Fitting a minibinder to a bacterial primase/polymerase

A methionine with arginines for neighbours marks this site on the DNA primase/polymerase bifunctional N-terminal domain-containing protein from Acetobacteraceae, the target of an 87-residue minibinder. All structures and binding outcomes here are computed, and none has been tested experimentally.

Target sequence: MSHIYPAMPARPSIPIPPDLHRVARLGWHVYPVRRGSRAACFRGAVDAATCDMDTIATWCARWPGCGWRVVTGPSGLFALDVDRPGTHAADGVAALAALVRQHGPLPPRPMTRTGGSGGAVLFFRHRGESLRGQSGCPAPGLDPHRGRQAVTIPPAIHAATGGAYTWRVPPWQVPPPPIPSWLARLLAPTDDTLPPPPRRVDSARAQGALVRALHAVCDAPAGTANTTLNARAYALGRWCGAGLLDVATARDTLLHAAARRHIPVAEARATVRSGLNAGQRNPRMPFHGH

Starting binder: MILKVEKIKGKKFDELLLYDEKGNLVAEIDIYEFDGKVVVAQLGGTNMEVGKKINNFIANSSDRLEKKTREEAVKEVKEFLKKEGLI

Predicted complex (target, then binder):
Amino acid sequence: MSHIYPAMPARPSIPIPPDLHRVARLGWHVYPVRRGSRAACFRGAVDAATCDMDTIATWCARWPGCGWRVVTGPSGLFALDVDRPGTHAADGVAALAALVRQHGPLPPRPMTRTGGSGGAVLFFRHRGESLRGQSGCPAPGLDPHRGRQAVTIPPAIHAATGGAYTWRVPPWQVPPPPIPSWLARLLAPTDDTLPPPPRRVDSARAQGALVRALHAVCDAPAGTANTTLNARAYALGRWCGAGLLDVATARDTLLHAAARRHIPVAEARATVRSGLNAGQRNPRMPFHGH
Amino acid sequence: MILKVEKIKGKKFDELLLYDEKGNLVAEIDIYEFDGKVVVAQLGGTNMEVGKKINNFIANSSDRLEKKTREEAVKEVKEFLKKEGLI
Repeated sequence: MSHIYPAMPARPSIPIPPDLHRVARLGWHVYPVRRGSRAACFRGAVDAATCDMDTIATWCARWPGCGWRVVTGPSGLFALDVDRPGTHAADGVAALAALVRQHGPLPPRPMTRTGGSGGAVLFFRHRGESLRGQSGCPAPGLDPHRGRQAVTIPPAIHAATGGAYTWRVPPWQVPPPPIPSWLARLLAPTDDTLPPPPRRVDSARAQGALVRALHAVCDAPAGTANTTLNARAYALGRWCGAGLLDVATARDTLLHAAARRHIPVAEARATVRSGLNAGQRNPRMPFHGH
Repeated sequence: MILKVEKIKGKKFDELLLYDEKGNLVAEIDIYEFDGKVVVAQLGGTNMEVGKKINNFIANSSDRLEKKTREEAVKEVKEFLKKEGLI
């Protein structure tokens, strides 16, 4: 009678999802995330992102059913995340439609859709452009991703809705085109000339204005909070237009103050955006006799 | 050009996908509700002439369409596409 040996451990045969395999063959650098999450499966995953099939197969075996994200910079990509209303106050689809109406159609490009939420991610080739990566650029509801920033790709599940990410236009059928020049300009730093370094006095005055705006909105008399919010957004916008105050810092400070006054989020965002934009069109002069 | 239309009905939105004869996505029209109003928006079309026709329709119709149901708006978009010879 033969005796029973322990079975040789067979490497688990967890096939790489076909769409993930195709993306990795294109040289896109991917890493695994926990199912239904954007949280990486392991520490340092963004830096470990790879197109190496043996590594990806190991990760598929280690974390069955995990989601996936692509890191844009190492992949030579720029990605534009287009948010849909629902869990967001802004409508990125309408914002993109307005830009396309103004600037013309987008080139053919890879695109995902998010089940349930109806969001999209558009993929372009990054050719070394200097681009802002802040959420809300070039408009509320649009989120640029480049460098170390990552976006979710199929296969993955959207945490808030439970819907699947799918390729509407796969990158193996339509390669990422260059970023449209108009979009690159909207996302570039907006300095037509390199400004002189802010004078220390002017920078301190801009910071003082930021603190005063926070206090003014928080302490505004009843019934005046939104009017105060608008006036302070305009004043801070003038410092932002002069290059002495970061617009995201001003926006976030004002929205924090508005939340403490219980101004509805949609109203606060509209009021702050209107004031900041108007102020930026009327920048504060860096030098004053007074 | 004659495009094939595929409609995807979602819980919160409908999508009209326009494909050329080779199966390339030429245009995508999203129809959904935002702030109690129906919105019709083109999600980044890839053909200049098709995209312009759709954008002009949206611009000329949006105030009227926002008062409609999603189903009525889908029907009107399809009627527009037929009238233009696109489907």

Each mutant is made from the best design so far, the incumbent, and compared with it. Replacements are always in the binder, and the residues they touch belong to the target.

We begin with Ser62 to Val, in the binder's helix, where the serine has no steady contact. Computed against the incumbent, the outcome is flat for binding. The valine only grazes the target's Arg101, probably too lightly to matter, and the serine stays.

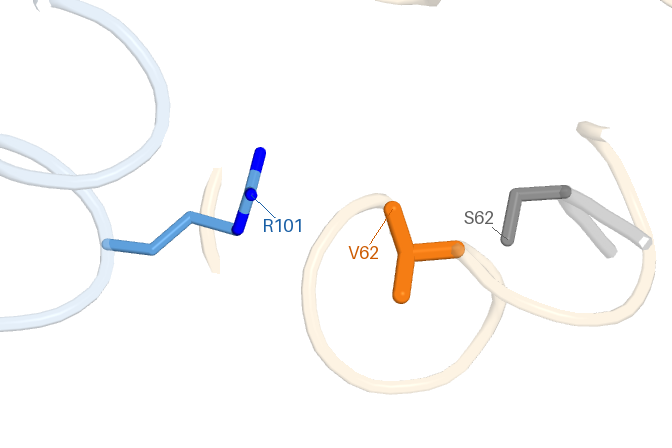
Ser62 to Val beside the target's Arg101, with the old side chain gray, the new one orange and target residues blue. Here and below, any dashes link polar atoms that lie close in one sampled model; the text goes by what most predictions agree on, which may be fewer bonds.

Glu15 to Gln removes a charge from the second strand, where the glutamate forms salt bridges with the target's Arg113 and Arg168. Predicted binding is essentially unchanged. Glutamine merely brushes those arginines, but the binder's Glu28 also pairs with them and may cover the loss.

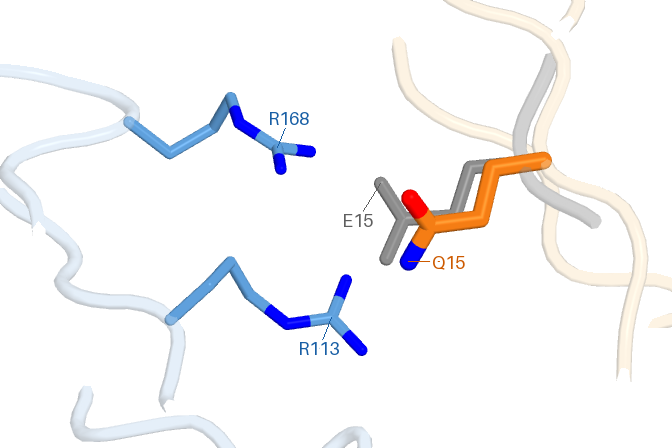
Glu15 to Gln, with the target's Arg113 and Arg168.

Leu17 to Glu and Leu43 to Glu come together. The first leucine lies against the target's Arg168, the second against Met111 and Arg113. The pair seems to diminish predicted affinity greatly, and no reliable bound arrangement emerges. Stripping water from a carboxylate may cost more than nearby arginines repay, though neither replacement can be blamed alone.

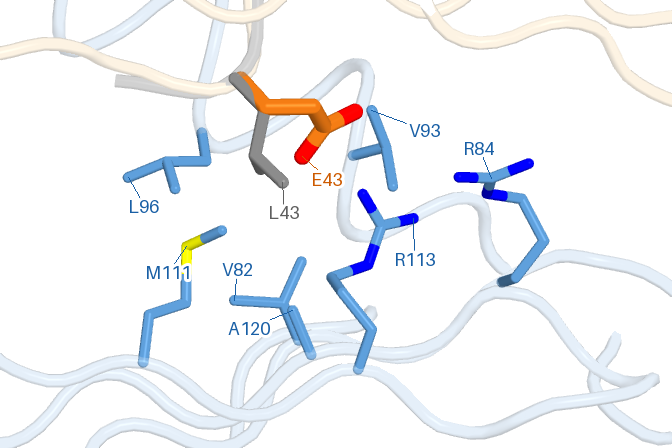
Leu43 to Glu, laid onto the earlier pose near the target's Val93, Met111 and Arg113.

Leu17 to Met changes just the residue resting on the target's Arg168. The computed call is no real difference. Methionine makes the same contact, suggesting that either nonpolar side chain suits the arginine's hydrocarbon stem. The leucine is retained.

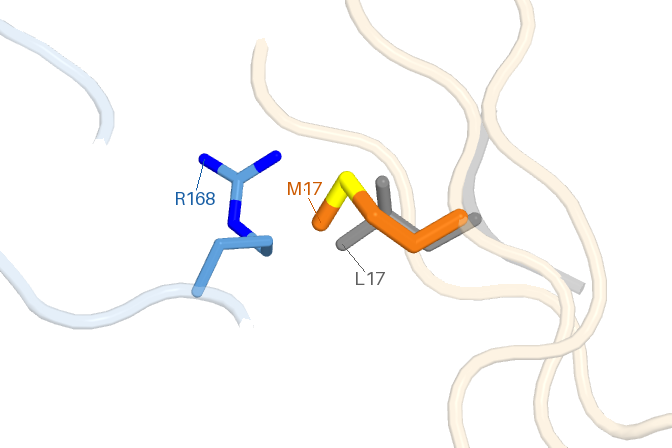
Leu17 to Met, with the target's Arg168.

Gly44 to Lys adds a side chain in the fourth strand, where the glycine backbone hydrogen-bonds to the target's Arg109. This mutant is predicted to underperform the incumbent by a wide margin. It cannot be placed with confidence, and I suspect the backbone runs too close to the target to admit a lysine.

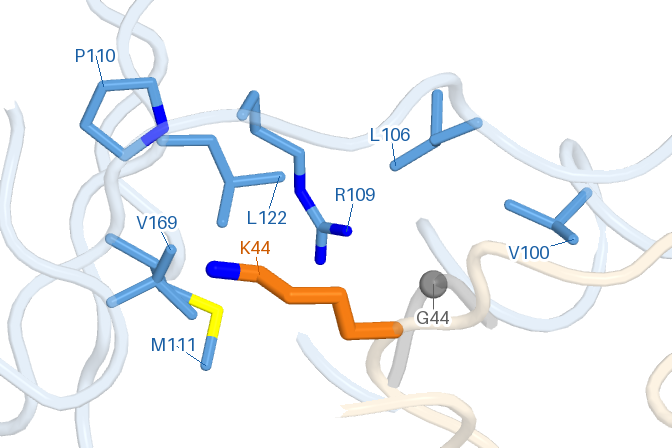
Gly44 to Lys, laid onto the earlier pose near the target's Leu106, Arg109 and Met111.

Tyr32 to Met is paired with Met48 to Phe. The tyrosine touches the target's Arg84, Asp91 and Val93 and hydrogen-bonds to Asp91, while the old methionine meets Pro105. The computed outcome is about level. The binder shifts, putting its Met32 against Val93 and Ala94 and its Phe48 against Pro108, while its Thr46 moves from Pro108 to Val169 and Val174. New packing may offset the lost hydrogen bond, but neither replacement is kept.

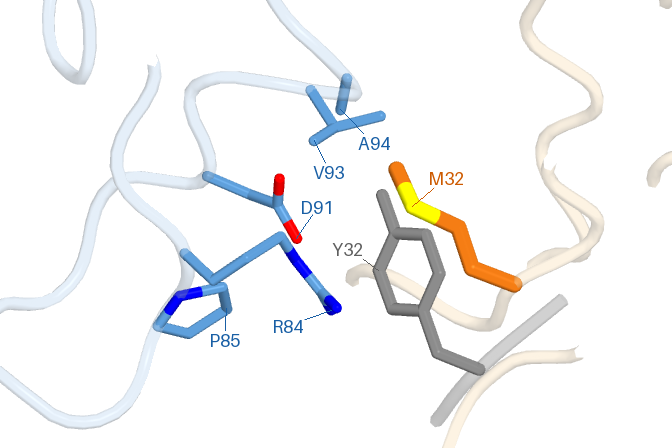
Tyr32 to Met, with the target's Arg84, Asp91, Val93 and Ala94.

Thr46 to Tyr enlarges a loop residue that sits on the target's Pro108. Relative to the incumbent, modelled binding holds steady. The ring keeps that contact and also reaches Arg109 and Val169, so the contacts alone do not explain the absence of a gain.

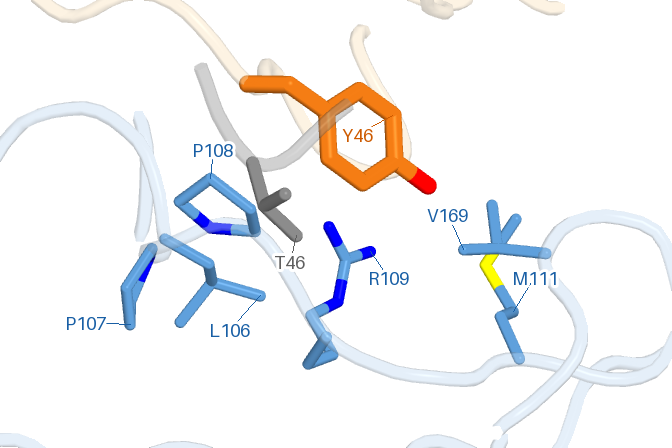
Thr46 to Tyr, with the target's Pro108, Arg109 and Val169.

Asn47 to Asp puts a charge on the next loop residue, which just skims the target's Pro105. It seems to leave predicted affinity intact. The aspartate finds no lasting partner and presumably faces solvent. The starting design is still the incumbent.

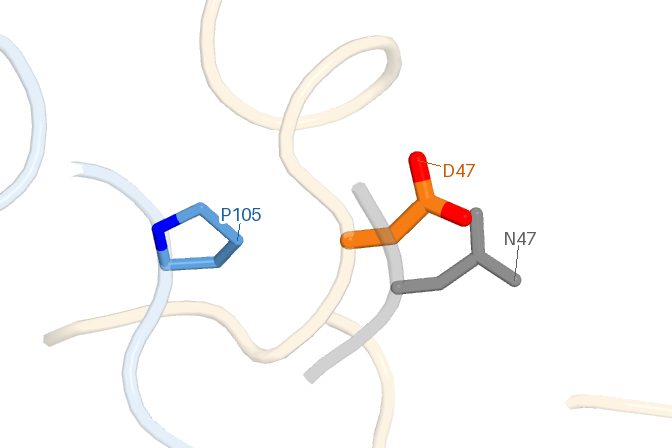
Asn47 to Asp, with the target's Pro105.

Gly45 to Ile alters the same loop, where the glycine makes a main-chain hydrogen bond with the backbone of the target's Leu106. The computed call is better, and this mutant becomes the incumbent. The binder resettles with the isoleucine against Pro107 and Pro108. Its Thr46 moves to Val169 and Val174, its Leu43 trades Arg113 for Val93, and its Phe13 leaves Gly118. Covering the nonpolar proline rings is a plausible source of the gain, though the shift may contribute too.

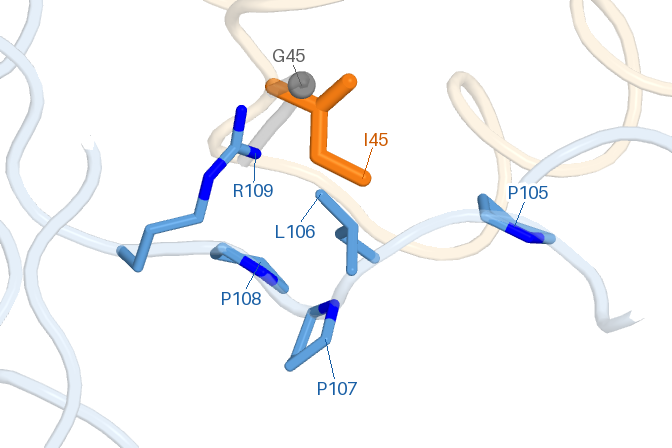
Gly45 to Ile, with the old binder laid onto the new pose beside the target's Leu106, Pro107 and Pro108.

Leu25 to Gly removes a side chain that leans on the target's Arg168 from another loop. In the prediction it falls far short of the incumbent. No convincing complex forms, perhaps because glycine both gives up the packing and loosens the loop.

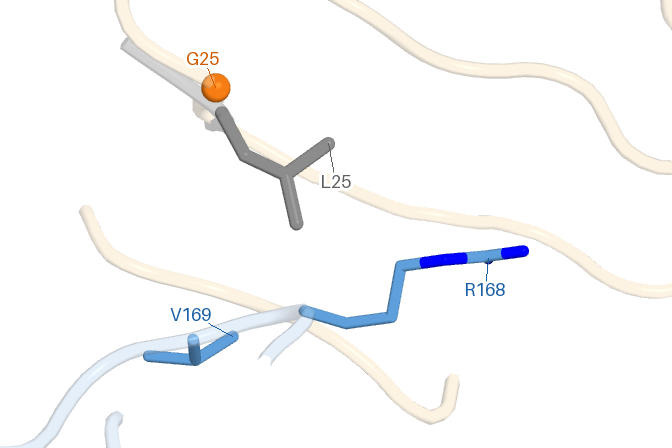
Leu25 to Gly, with the target's Arg168 and Val169.

Leu43 to Lys changes a residue that now contacts the target's Val93 and Met111 and hydrogen-bonds through its backbone to Arg109. The computed outcome is strongly negative for binding. The binder has no trustworthy placement, likely because a positive charge fits poorly on a nonpolar patch bordered by arginines.

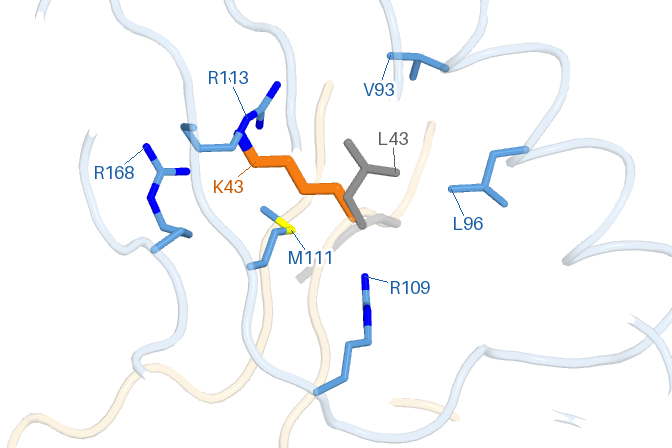
Leu43 to Lys, laid onto the earlier pose near the target's Val93, Arg109, Met111 and Arg113.

Leu25 to Phe returns to the leucine lying against the target's Arg168. Predicted binding improves, and the phenylalanine joins Ile45 in the incumbent. The ring covers both Arg168 and Val169, while the binder's Leu43 loses touch with Val93. Taken with the glycine result, this suggests that the spot rewards a substantial nonpolar surface.

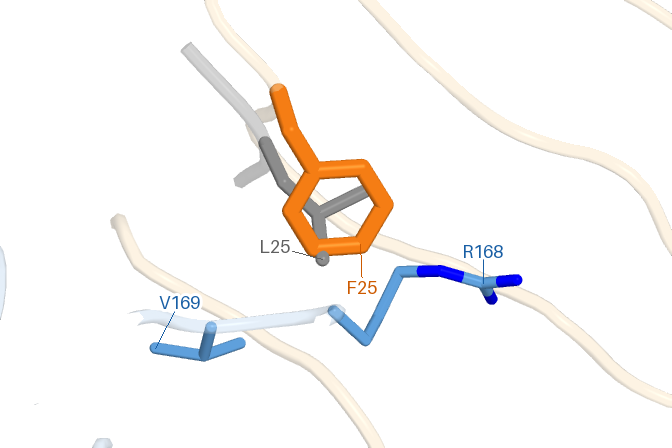
Leu25 to Phe, with the target's Arg168 and Val169.

Leu43 to Val shortens the side chain on the target's Met111, at the position whose backbone bonds to Arg109. It appears to reduce modelled affinity sharply. Both interactions survive, so the contacts do not account for the drop. Valine may fill the space less completely, which would mean that leucine's reach and shape matter as well as its lack of charge.

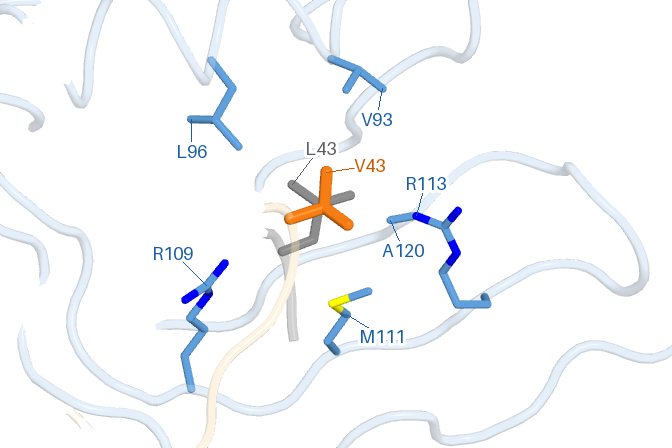
Leu43 to Val, with the target's Val93, Leu96, Arg109 and Met111.

Glu15 to Asp comes with Phe25 to Trp. The glutamate bridges to the target's Arg113 and Arg168, and the phenylalanine covers Arg168 and Val169. The computed call is far worse. The shorter acid switches to Arg84, while tryptophan keeps the old ring's partners and adds Met111. The rearranged salt bridges or the extra bulk could be responsible, and this mutant cannot separate them.

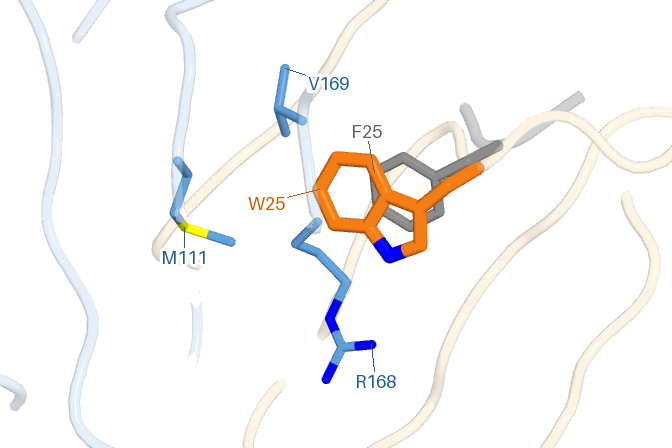
Phe25 to Trp, with the target's Met111, Arg168 and Val169.

Glu15 to Val changes only that glutamate, still paired with the target's Arg113 and Arg168. It is predicted to underperform the incumbent. Valine makes no steady contact. Since glutamine was tolerated, albeit in the starting design, length and polarity may count for more here than charge itself.

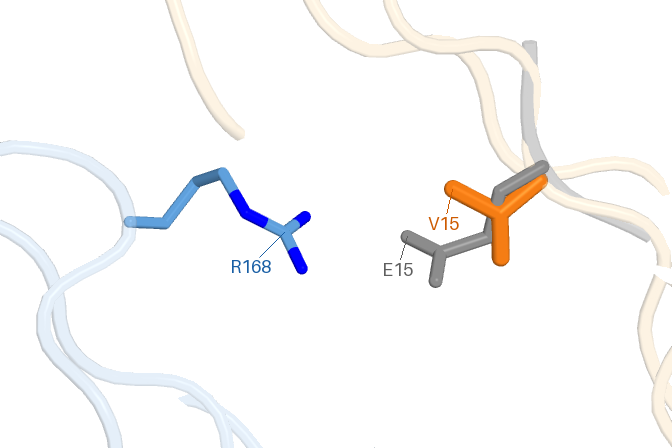
Glu15 to Val, with the old binder laid onto the new pose beside the target's Arg168.

Val39 to Ile is combined with Gly51 to Asn. The valine, in the fourth strand, touches the target's Ala94, and the glycine, in the helix, has no regular partner. The computed outcome is positive for binding, and both replacements are kept. Isoleucine stays on Ala94, and asparagine hydrogen-bonds to the backbone of Leu106. The binder's Glu28 gains a salt bridge to Arg84, its Glu15 lets go of Arg113 and Arg168, and its Met48 leaves Pro107. The new hydrogen bond and fuller packing could each help, but neither replacement is tested alone.

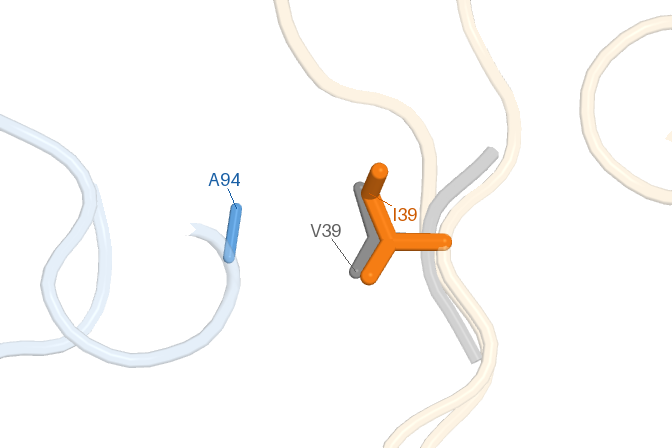
Val39 to Ile, with the target's Ala94.

That mutant is the best design overall. It carries Leu25 to Phe, Val39 to Ile, Gly45 to Ile and Gly51 to Asn, and is predicted to bind far better than the start, through a confidently modelled interface.

Final binder: MILKVEKIKGKKFDELLLYDEKGNFVAEIDIYEFDGKVIVAQLGITNMEVNKKINNFIANSSDRLEKKTREEAVKEVKEFLKKEGLI

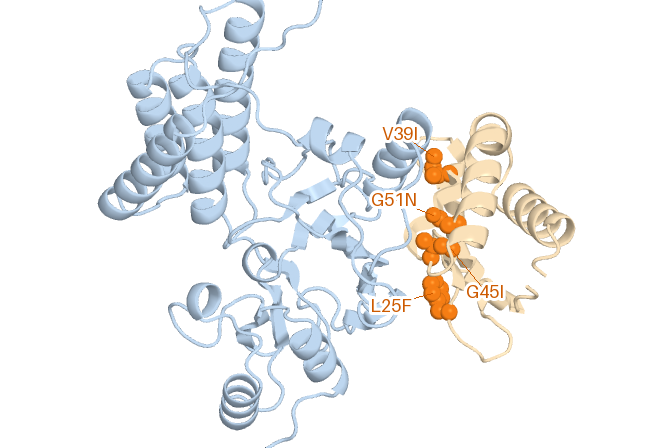
The final complex, with the target pale blue, the binder pale orange and side chains that differ from the start as orange spheres.

The predictions favor a binder that combines closely fitted nonpolar packing with acids facing the target's arginines. That means leucine at binder position 43 against Met111, glycine beside it at 44, isoleucine at 45 on Pro108, and phenylalanine at 25 across Arg168 and Val169. Isoleucine at 39 and asparagine at 51 are favored as a pair. The binder's Glu28 and Asp30 engage Arg84 and Arg113, with Glu28 also reaching Arg168, though neither is ever varied. Position 15 seems to prefer a long polar side chain, and its glutamate ends up paired with the target's Arg84.

The modelled interface is largely indifferent to the replacements tried at binder positions 46, 47 and 62, and to methionine at 17. What the predictions advise against is lysine or valine at 43, lysine at 44, glycine at 25 and valine at 15, along with glutamates at both 17 and 43, or aspartate at 15 combined with tryptophan at 25.